Scientist: The target is a TetR family transcriptional regulator from Actinomycetes: MTETRRSGAETRERILAVAREHFARQGYDRTTIRAIASEAQIDPSMVMRYFGSKEELFTSAASIDLALPDLTAVPVDEVGRTMVTHFVRMWDSDGTLMALLRRAASDAGAAEQMRSMFAAQVARAVAPVCPDPSQVPRRAALAASQLLGIALSRYVLVLPPIVDMTPEEIVDWVAPTVQRYLTAPE

The starting minibinder is: SNEKKQRRQHIIFLQIQLMRLESQMEEAAKSGEADSEEGKQLRKQYAEWDDKLQKLEKEDADDQ

Modelled complex:
Amino acid sequence: MTETRRSGAETRERILAVAREHFARQGYDRTTIRAIASEAQIDPSMVMRYFGSKEELFTSAASIDLALPDLTAVPVDEVGRTMVTHFVRMWDSDGTLMALLRRAASDAGAAEQMRSMFAAQVARAVAPVCPDPSQVPRRAALAASQLLGIALSRYVLVLPPIVDMTPEEIVDWVAPTVQRYLTAPE
Amino acid sequence: SNEKKQRRQHIIFLQIQLMRLESQMEEAAKSGEADSEEGKQLRKQYAEWDDKLQKLEKEDADDQ
Repeated sequence: MTETRRSGAETRERILAVAREHFARQGYDRTTIRAIASEAQIDPSMVMRYFGSKEELFTSAASIDLALPDLTAVPVDEVGRTMVTHFVRMWDSDGTLMALLRRAASDAGAAEQMRSMFAAQVARAVAPVCPDPSQVPRRAALAASQLLGIALSRYVLVLPPIVDMTPEEIVDWVAPTVQRYLTAPE
Repeated sequence: SNEKKQRRQHIIFLQIQLMRLESQMEEAAKSGEADSEEGKQLRKQYAEWDDKLQKLEKEDADDQ
């Protein structure tokens, strides 16, 4: 089981690496599952089993993974802190998200990608801990707005009061607000 | 209009891949590996995709 799961994940990543090269070189329309599979040395049916469709493979190849924690693995009154702690660490350690954020201010395509990525991934992480499933999109958006606002203020606008806060201080101040967004009753 | 939509999709895809490469190149520079074989390969890939992006962006602007 563990060995099979590791091998499957490695195969999935190999397919993605080949797919990224093909999509980058020739775009969506000119790229075929067959060509990707041939270069990755895998049966086209296996590519389809891993990803489901060419469209889903493209979406996966284009994604930036926020690597959001499993919020069901912590006490419900700690989910806000867990989420904020994760983002603060990610902003300090991963330049790709910050580069996308900087471009989103002036590039409509980057803004659309940022919206799509946050909508899909944050909502997925929030859904299991939200008291009302119908509110998941709104609550995820509120949480995302707070987190992106802090990132913008600290790393793009370089506002001195925000820059002067330690990561721990940011978490202490922001976690209660995000906690409210995620888990408060109506 | 379908051709214009596909070009814009391709542009966005390349922008994301270039951001990934920029992050990897920055990490390589921080660890003193900018001139390693891996670092050189990152720069080569960046140049190839950046050139493609610039050509697509020019085509898209001319199509306005």

All structures and binding changes here are computed predictions, not measurements.

What does Q45L, in the binder's second helix, do to target engagement?

Colleague: It probably strengthens it, so this mutant becomes the working design. The contacts don't readily explain why: binder Gln45 only grazes target Glu21, and leucine has no lasting contact with the target. Elsewhere, binder Gln15 comes to rest against target Arg103, so the benefit may be indirect.

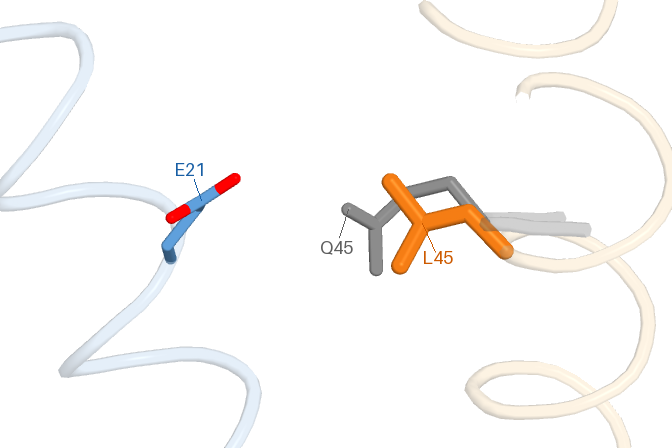
Q45L is shown near target Glu21, with the old side chain in gray, the new one in orange and the target's residues in blue. Only one of the repeated predictions is pictured each time, with dashes for its possible hydrogen bonds; some don't hold up in repeat predictions, and the text doesn't count them.

Scientist: If we introduce Q17I+R20Y in the first helix, should we expect the binder to improve?

Colleague: No, expect a steep decline. In the working design, binder Gln17 and Arg20 both lie against the target's own Arg20, and the binder's arginine also hydrogen bonds to the backbone of target Ser63. The mutant can't be placed reliably on the target. Long polar side chains may suit this patch better, but neither replacement can be blamed alone, and both are dropped.

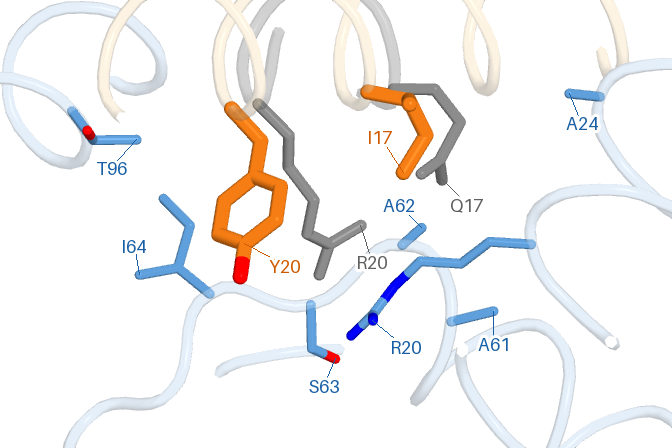
Q17I+R20Y is shown with target Arg20, Ala24, Ala61, Ala62, Ser63, Ile64 and Thr96.

Scientist: Judge M19I, also in the first helix: does binding drop?

Colleague: No, predicted binding climbs, and M19I joins Q45L in the working design. Binder Met19 sits against target Ala99, Leu100 and Arg103. Isoleucine keeps those neighbors and adds target Thr96. Its branched, less flexible side chain may fit this largely nonpolar stretch of target helix more snugly.

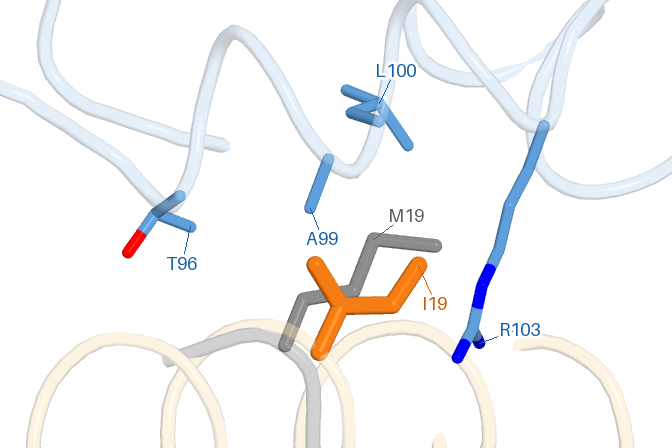
M19I is shown with target Thr96, Ala99, Leu100 and Arg103.

Scientist: Is L14Y predicted to be an improvement on the working design?

Colleague: No, it is a large step backward, so leucine stays. Binder Leu14, in the first helix, rests on target Ala24, whereas the tyrosine mutant has no dependable bound arrangement. Alanine's small side chain lets a helix approach closely, which may leave too little room for an aromatic ring.

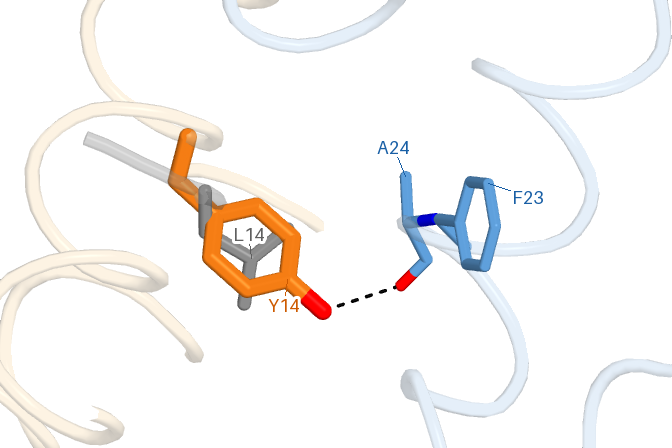
L14Y is shown with target Phe23 and Ala24.

Scientist: Tell me whether I12A+S23A, both in the first helix, affects how the binder binds.

Colleague: It doesn't appear to in the predictions, and the pair isn't carried forward. Binder Ile12 leans on target Gly109, while alanine there only brushes target Gln113. Binder Ser23 hydrogen bonds to the backbone and side chain of target Thr96, while alanine sits against target Gly95 and Thr96 without those bonds. Neither original side chain looks essential, although the two effects could offset each other.

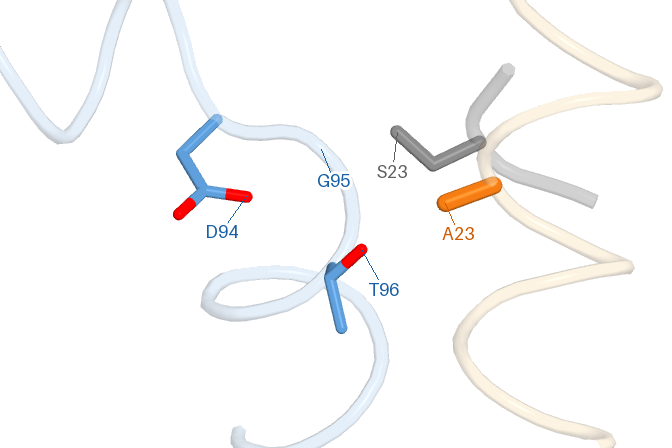
S23A is shown with target Asp94, Gly95 and Thr96.

Scientist: Predict the consequence of R20I for target engagement.

Colleague: Probably weaker engagement, so arginine stays. Binder Arg20 touches target Arg20, putting like charges close together. Isoleucine removes that pairing and meets target Ile64 instead, but binder Gln17 also loses its contact with target Arg20. My inference is that the packing around the target's arginine is worth more than relief from the repulsion.

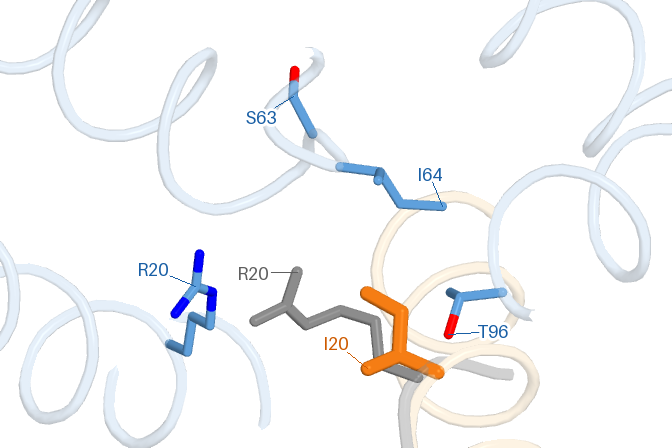
R20I is shown with target Arg20, Ser63, Ile64 and Thr96.

Scientist: Should we expect the binder to improve with L14I?

Colleague: No, expect a large decline, and the working design keeps Leu14. Both side chains touch target Ala24, and binder Ile12 even gains a contact with target Gln113, so the contacts don't account for the loss. Isoleucine branches closer to the backbone than leucine does, and that shape may sit poorly here.

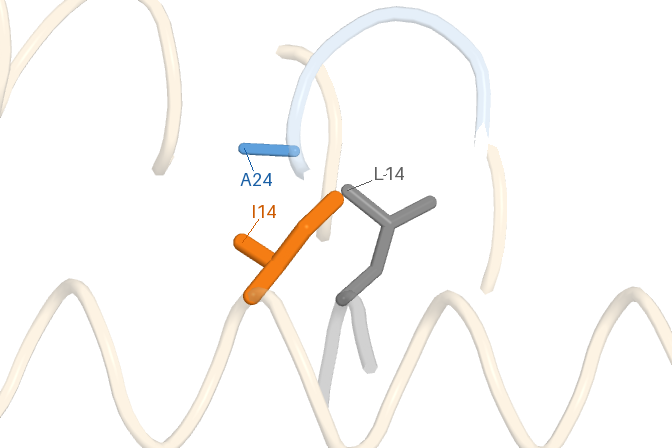
L14I is shown with target Ala24.

Scientist: Take I16F+W49F, with a replacement in each helix. Does binding drop?

Colleague: No, it is predicted to rise, and both enter the working design. Binder Ile16 reaches only target Gln113, whereas phenylalanine also meets Ala62, Ser63, Ile64 and Leu100. In the second helix, binder Phe49 keeps the tryptophan's contacts with target Glu21 and Ala24.

Elsewhere, binder His10 gains a hydrogen bond to the backbone of target Gly27, and binder Leu45 and Glu48 settle against target Glu21 and Arg25, respectively. Binder Ser23 loses its bond to the side chain of target Thr96. The ring at position 16 plausibly fills space that isoleucine leaves empty, but the credit belongs to the pair.

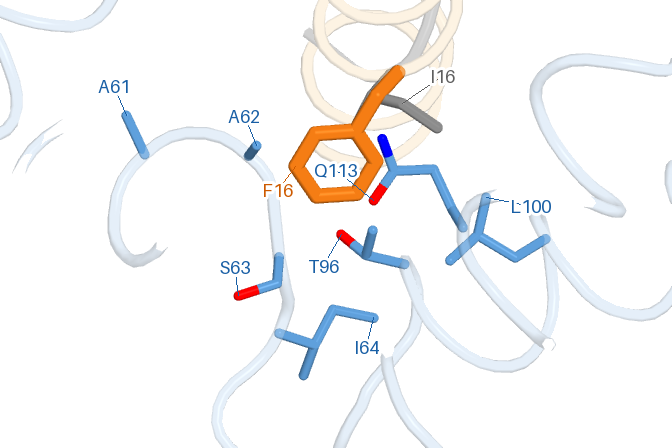
I16F is shown with target Ala61, Ala62, Ser63, Ile64, Thr96, Leu100 and Gln113.

Scientist: On this updated working design, is L14Y predicted to be an improvement?

Colleague: No, it is again a big setback and is discarded. Binder Leu14 still lies against target Ala24, and tyrosine again leaves the binder without a trustworthy placement. The new phenylalanines apparently make this spot no more tolerant of a bulky ring.

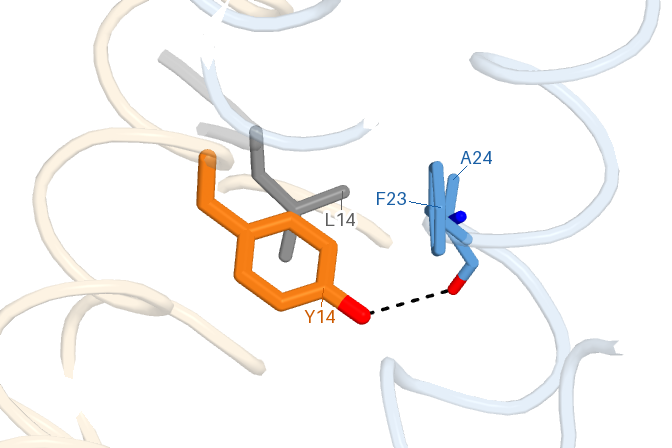
L14Y is shown beside target Phe23 and Ala24.

Scientist: Does F16S+K52Y affect how the binder holds the target?

Colleague: It seems to: modelled binding weakens sharply, so neither is kept. Serine gives up binder Phe16's broad packing and only skims target Ala62 and Gln113. In the second helix, binder Lys52 hydrogen bonds to the backbone of target Arg25, while tyrosine simply rests against that residue.

The binder also shifts, and its His10, Leu45 and Glu48 lose their packing against target Ala24, Glu21 and Arg25, respectively. Losing the ring at position 16 is a plausible cause, though K52Y may contribute.

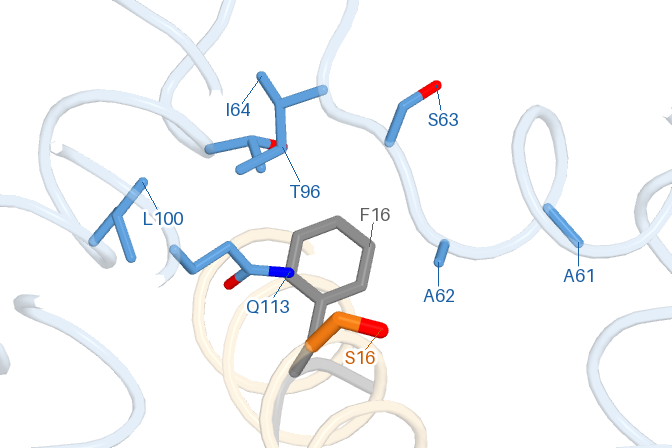
F16S is shown with target Ala61, Ala62, Ser63, Ile64, Thr96, Leu100 and Gln113.

Scientist: What is the predicted consequence of L14P+L45F for engagement?

Colleague: Probably much weaker engagement, so both leucines stay. Binder Leu14 and Leu45 touch target Ala24 and Glu21, respectively, but the mutant's position is too uncertain to assign contacts. Proline lacks the backbone hydrogen bond donor that a helix relies on and could distort the first helix. Its effect can't be separated from that of L45F.

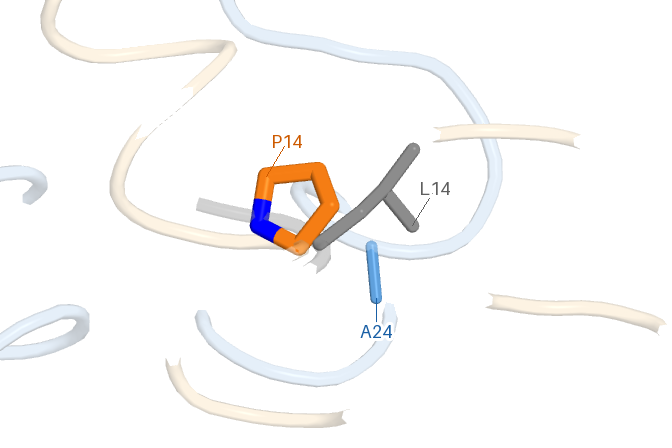
L14P is shown with target Ala24.

Scientist: If we introduce R20D+E48Y, should the binder improve?

Colleague: No, expect a severe decline, and the working design stands. Binder Arg20 lies along target Arg20 and Thr96, and binder Glu48, in the second helix, forms a salt bridge with target Arg25. No convincing complex emerges for the mutant. Aspartate complements the target arginine's charge but may be too short to preserve the packing, while tyrosine cannot form the salt bridge. Either could matter.

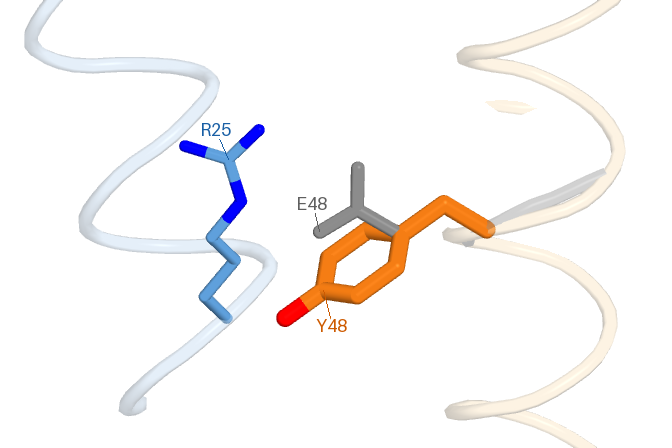
E48Y is shown with target Arg25, with the mutant laid onto the earlier design's pose.

Scientist: Judge Q9D, in the first helix: does binding drop?

Colleague: No, predicted binding holds steady, and the working design retains glutamine. Binder Gln9 touches target Phe58, while the shorter aspartate has no persistent partner. That suggests this contact contributes little.

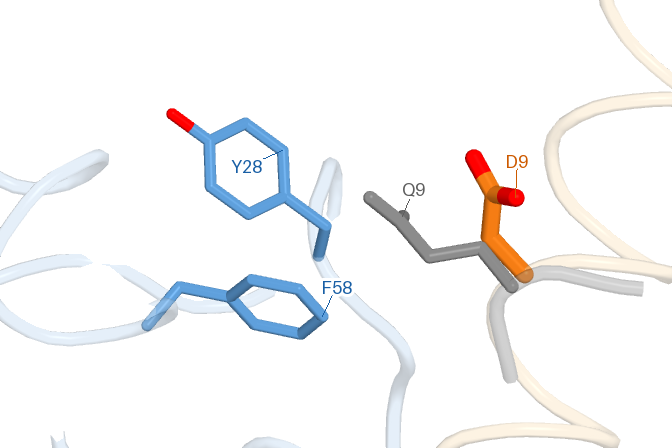
Q9D is shown with target Tyr28 and Phe58.

Scientist: Next door, is H10E predicted to improve on the working design?

Colleague: No, it is a long step backward, so histidine stays. Binder His10 hydrogen bonds to the backbone of target Phe23, Ala24 and Gly27, and nestles against Ala24, Gln26 and Gly27, where a target helix gives way to a loop. Glutamate keeps only the packing against Gly27. A helix end typically exposes carbonyl oxygens, so the likely reason is that histidine can donate hydrogen bonds to them and charged glutamate cannot. A new contact between binder Lys52 and target Ala24 doesn't make up the loss.

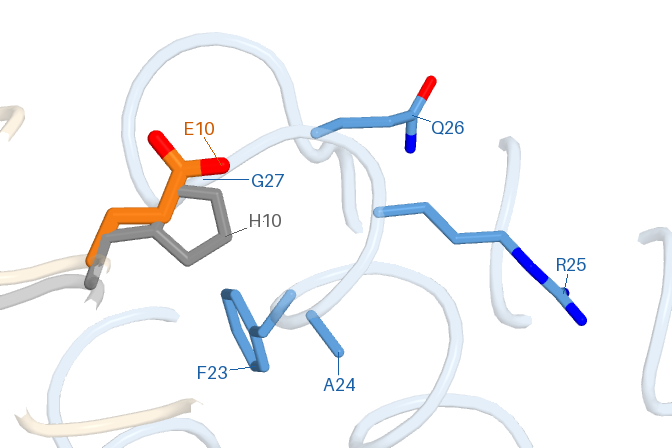
H10E is shown with target Phe23, Ala24, Arg25, Gln26 and Gly27.

Scientist: Tell me whether Q9W+F13K, in the first helix, affects binding.

Colleague: It seems to: computed binding weakens greatly, and both are dropped. Binder Gln9 touches target Phe58, and binder Phe13 sits among target Arg20, Phe23, Ala24, Phe58, Ala61 and Ala62. The mutant has no credible binding position. Putting charged lysine into that mostly nonpolar pocket is probably costly, although the bulky tryptophan could also interfere.

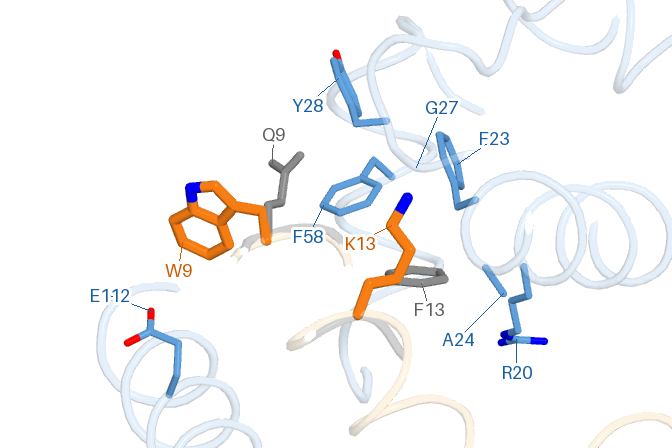
Q9W+F13K is shown with target Arg20, Phe23, Ala24, Gly27, Tyr28, Phe58 and Glu112, with the mutant laid onto the earlier design's pose.

Scientist: Which design comes out best overall?

Colleague: The one carrying Q45L+M19I+I16F+W49F. It is predicted to bind far better than the starting design, and its interface is modelled with confidence.

Its sequence is: SNEKKQRRQHIIFLQFQLIRLESQMEEAAKSGEADSEEGKQLRKLYAEFDDKLQKLEKEDADDQ

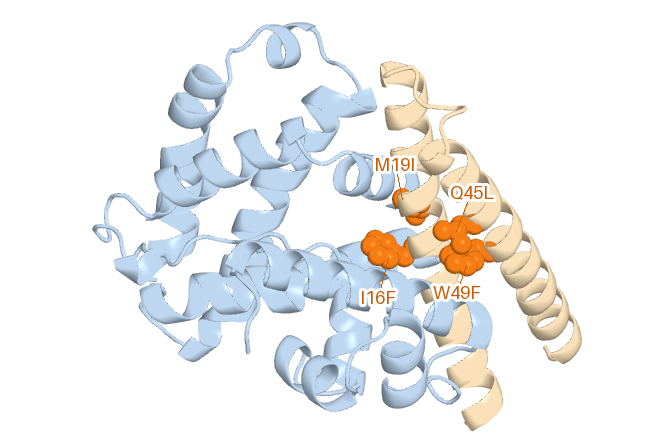
The whole final complex is shown with the target in pale blue, the binder in pale orange and the side chains that differ from the start as orange spheres.

Scientist: What does this target want from a binder?

Colleague: The predictions favor a first helix with well-fitted nonpolar side chains. Binder Phe13 occupies the pocket by target Phe23 and Phe58, binder Phe16 reaches target Ile64 and Leu100, and binder Ile19 lies against target Ala99, Leu100 and Arg103. The support for both rings comes from paired replacements. Single replacements argue for Ile19, for leucine at binder position 14 against target Ala24, and for binder His10, which hydrogen bonds to the target's backbone.

Around that core, the predictions favor keeping the binder's long Arg20 despite the nearby like charge, along with Leu45. Less directly, they support binder Gln17, Phe49, and the Glu48 and Lys52 that engage target Arg25. Binder positions 9, 12 and 23 appear to tolerate smaller side chains.

They disfavor tyrosine or even isoleucine at position 14, glutamate at 10 and isoleucine at 20. On the evidence of pairs, they also warn against a charge at 13, a small polar residue at 16 and proline within the first helix.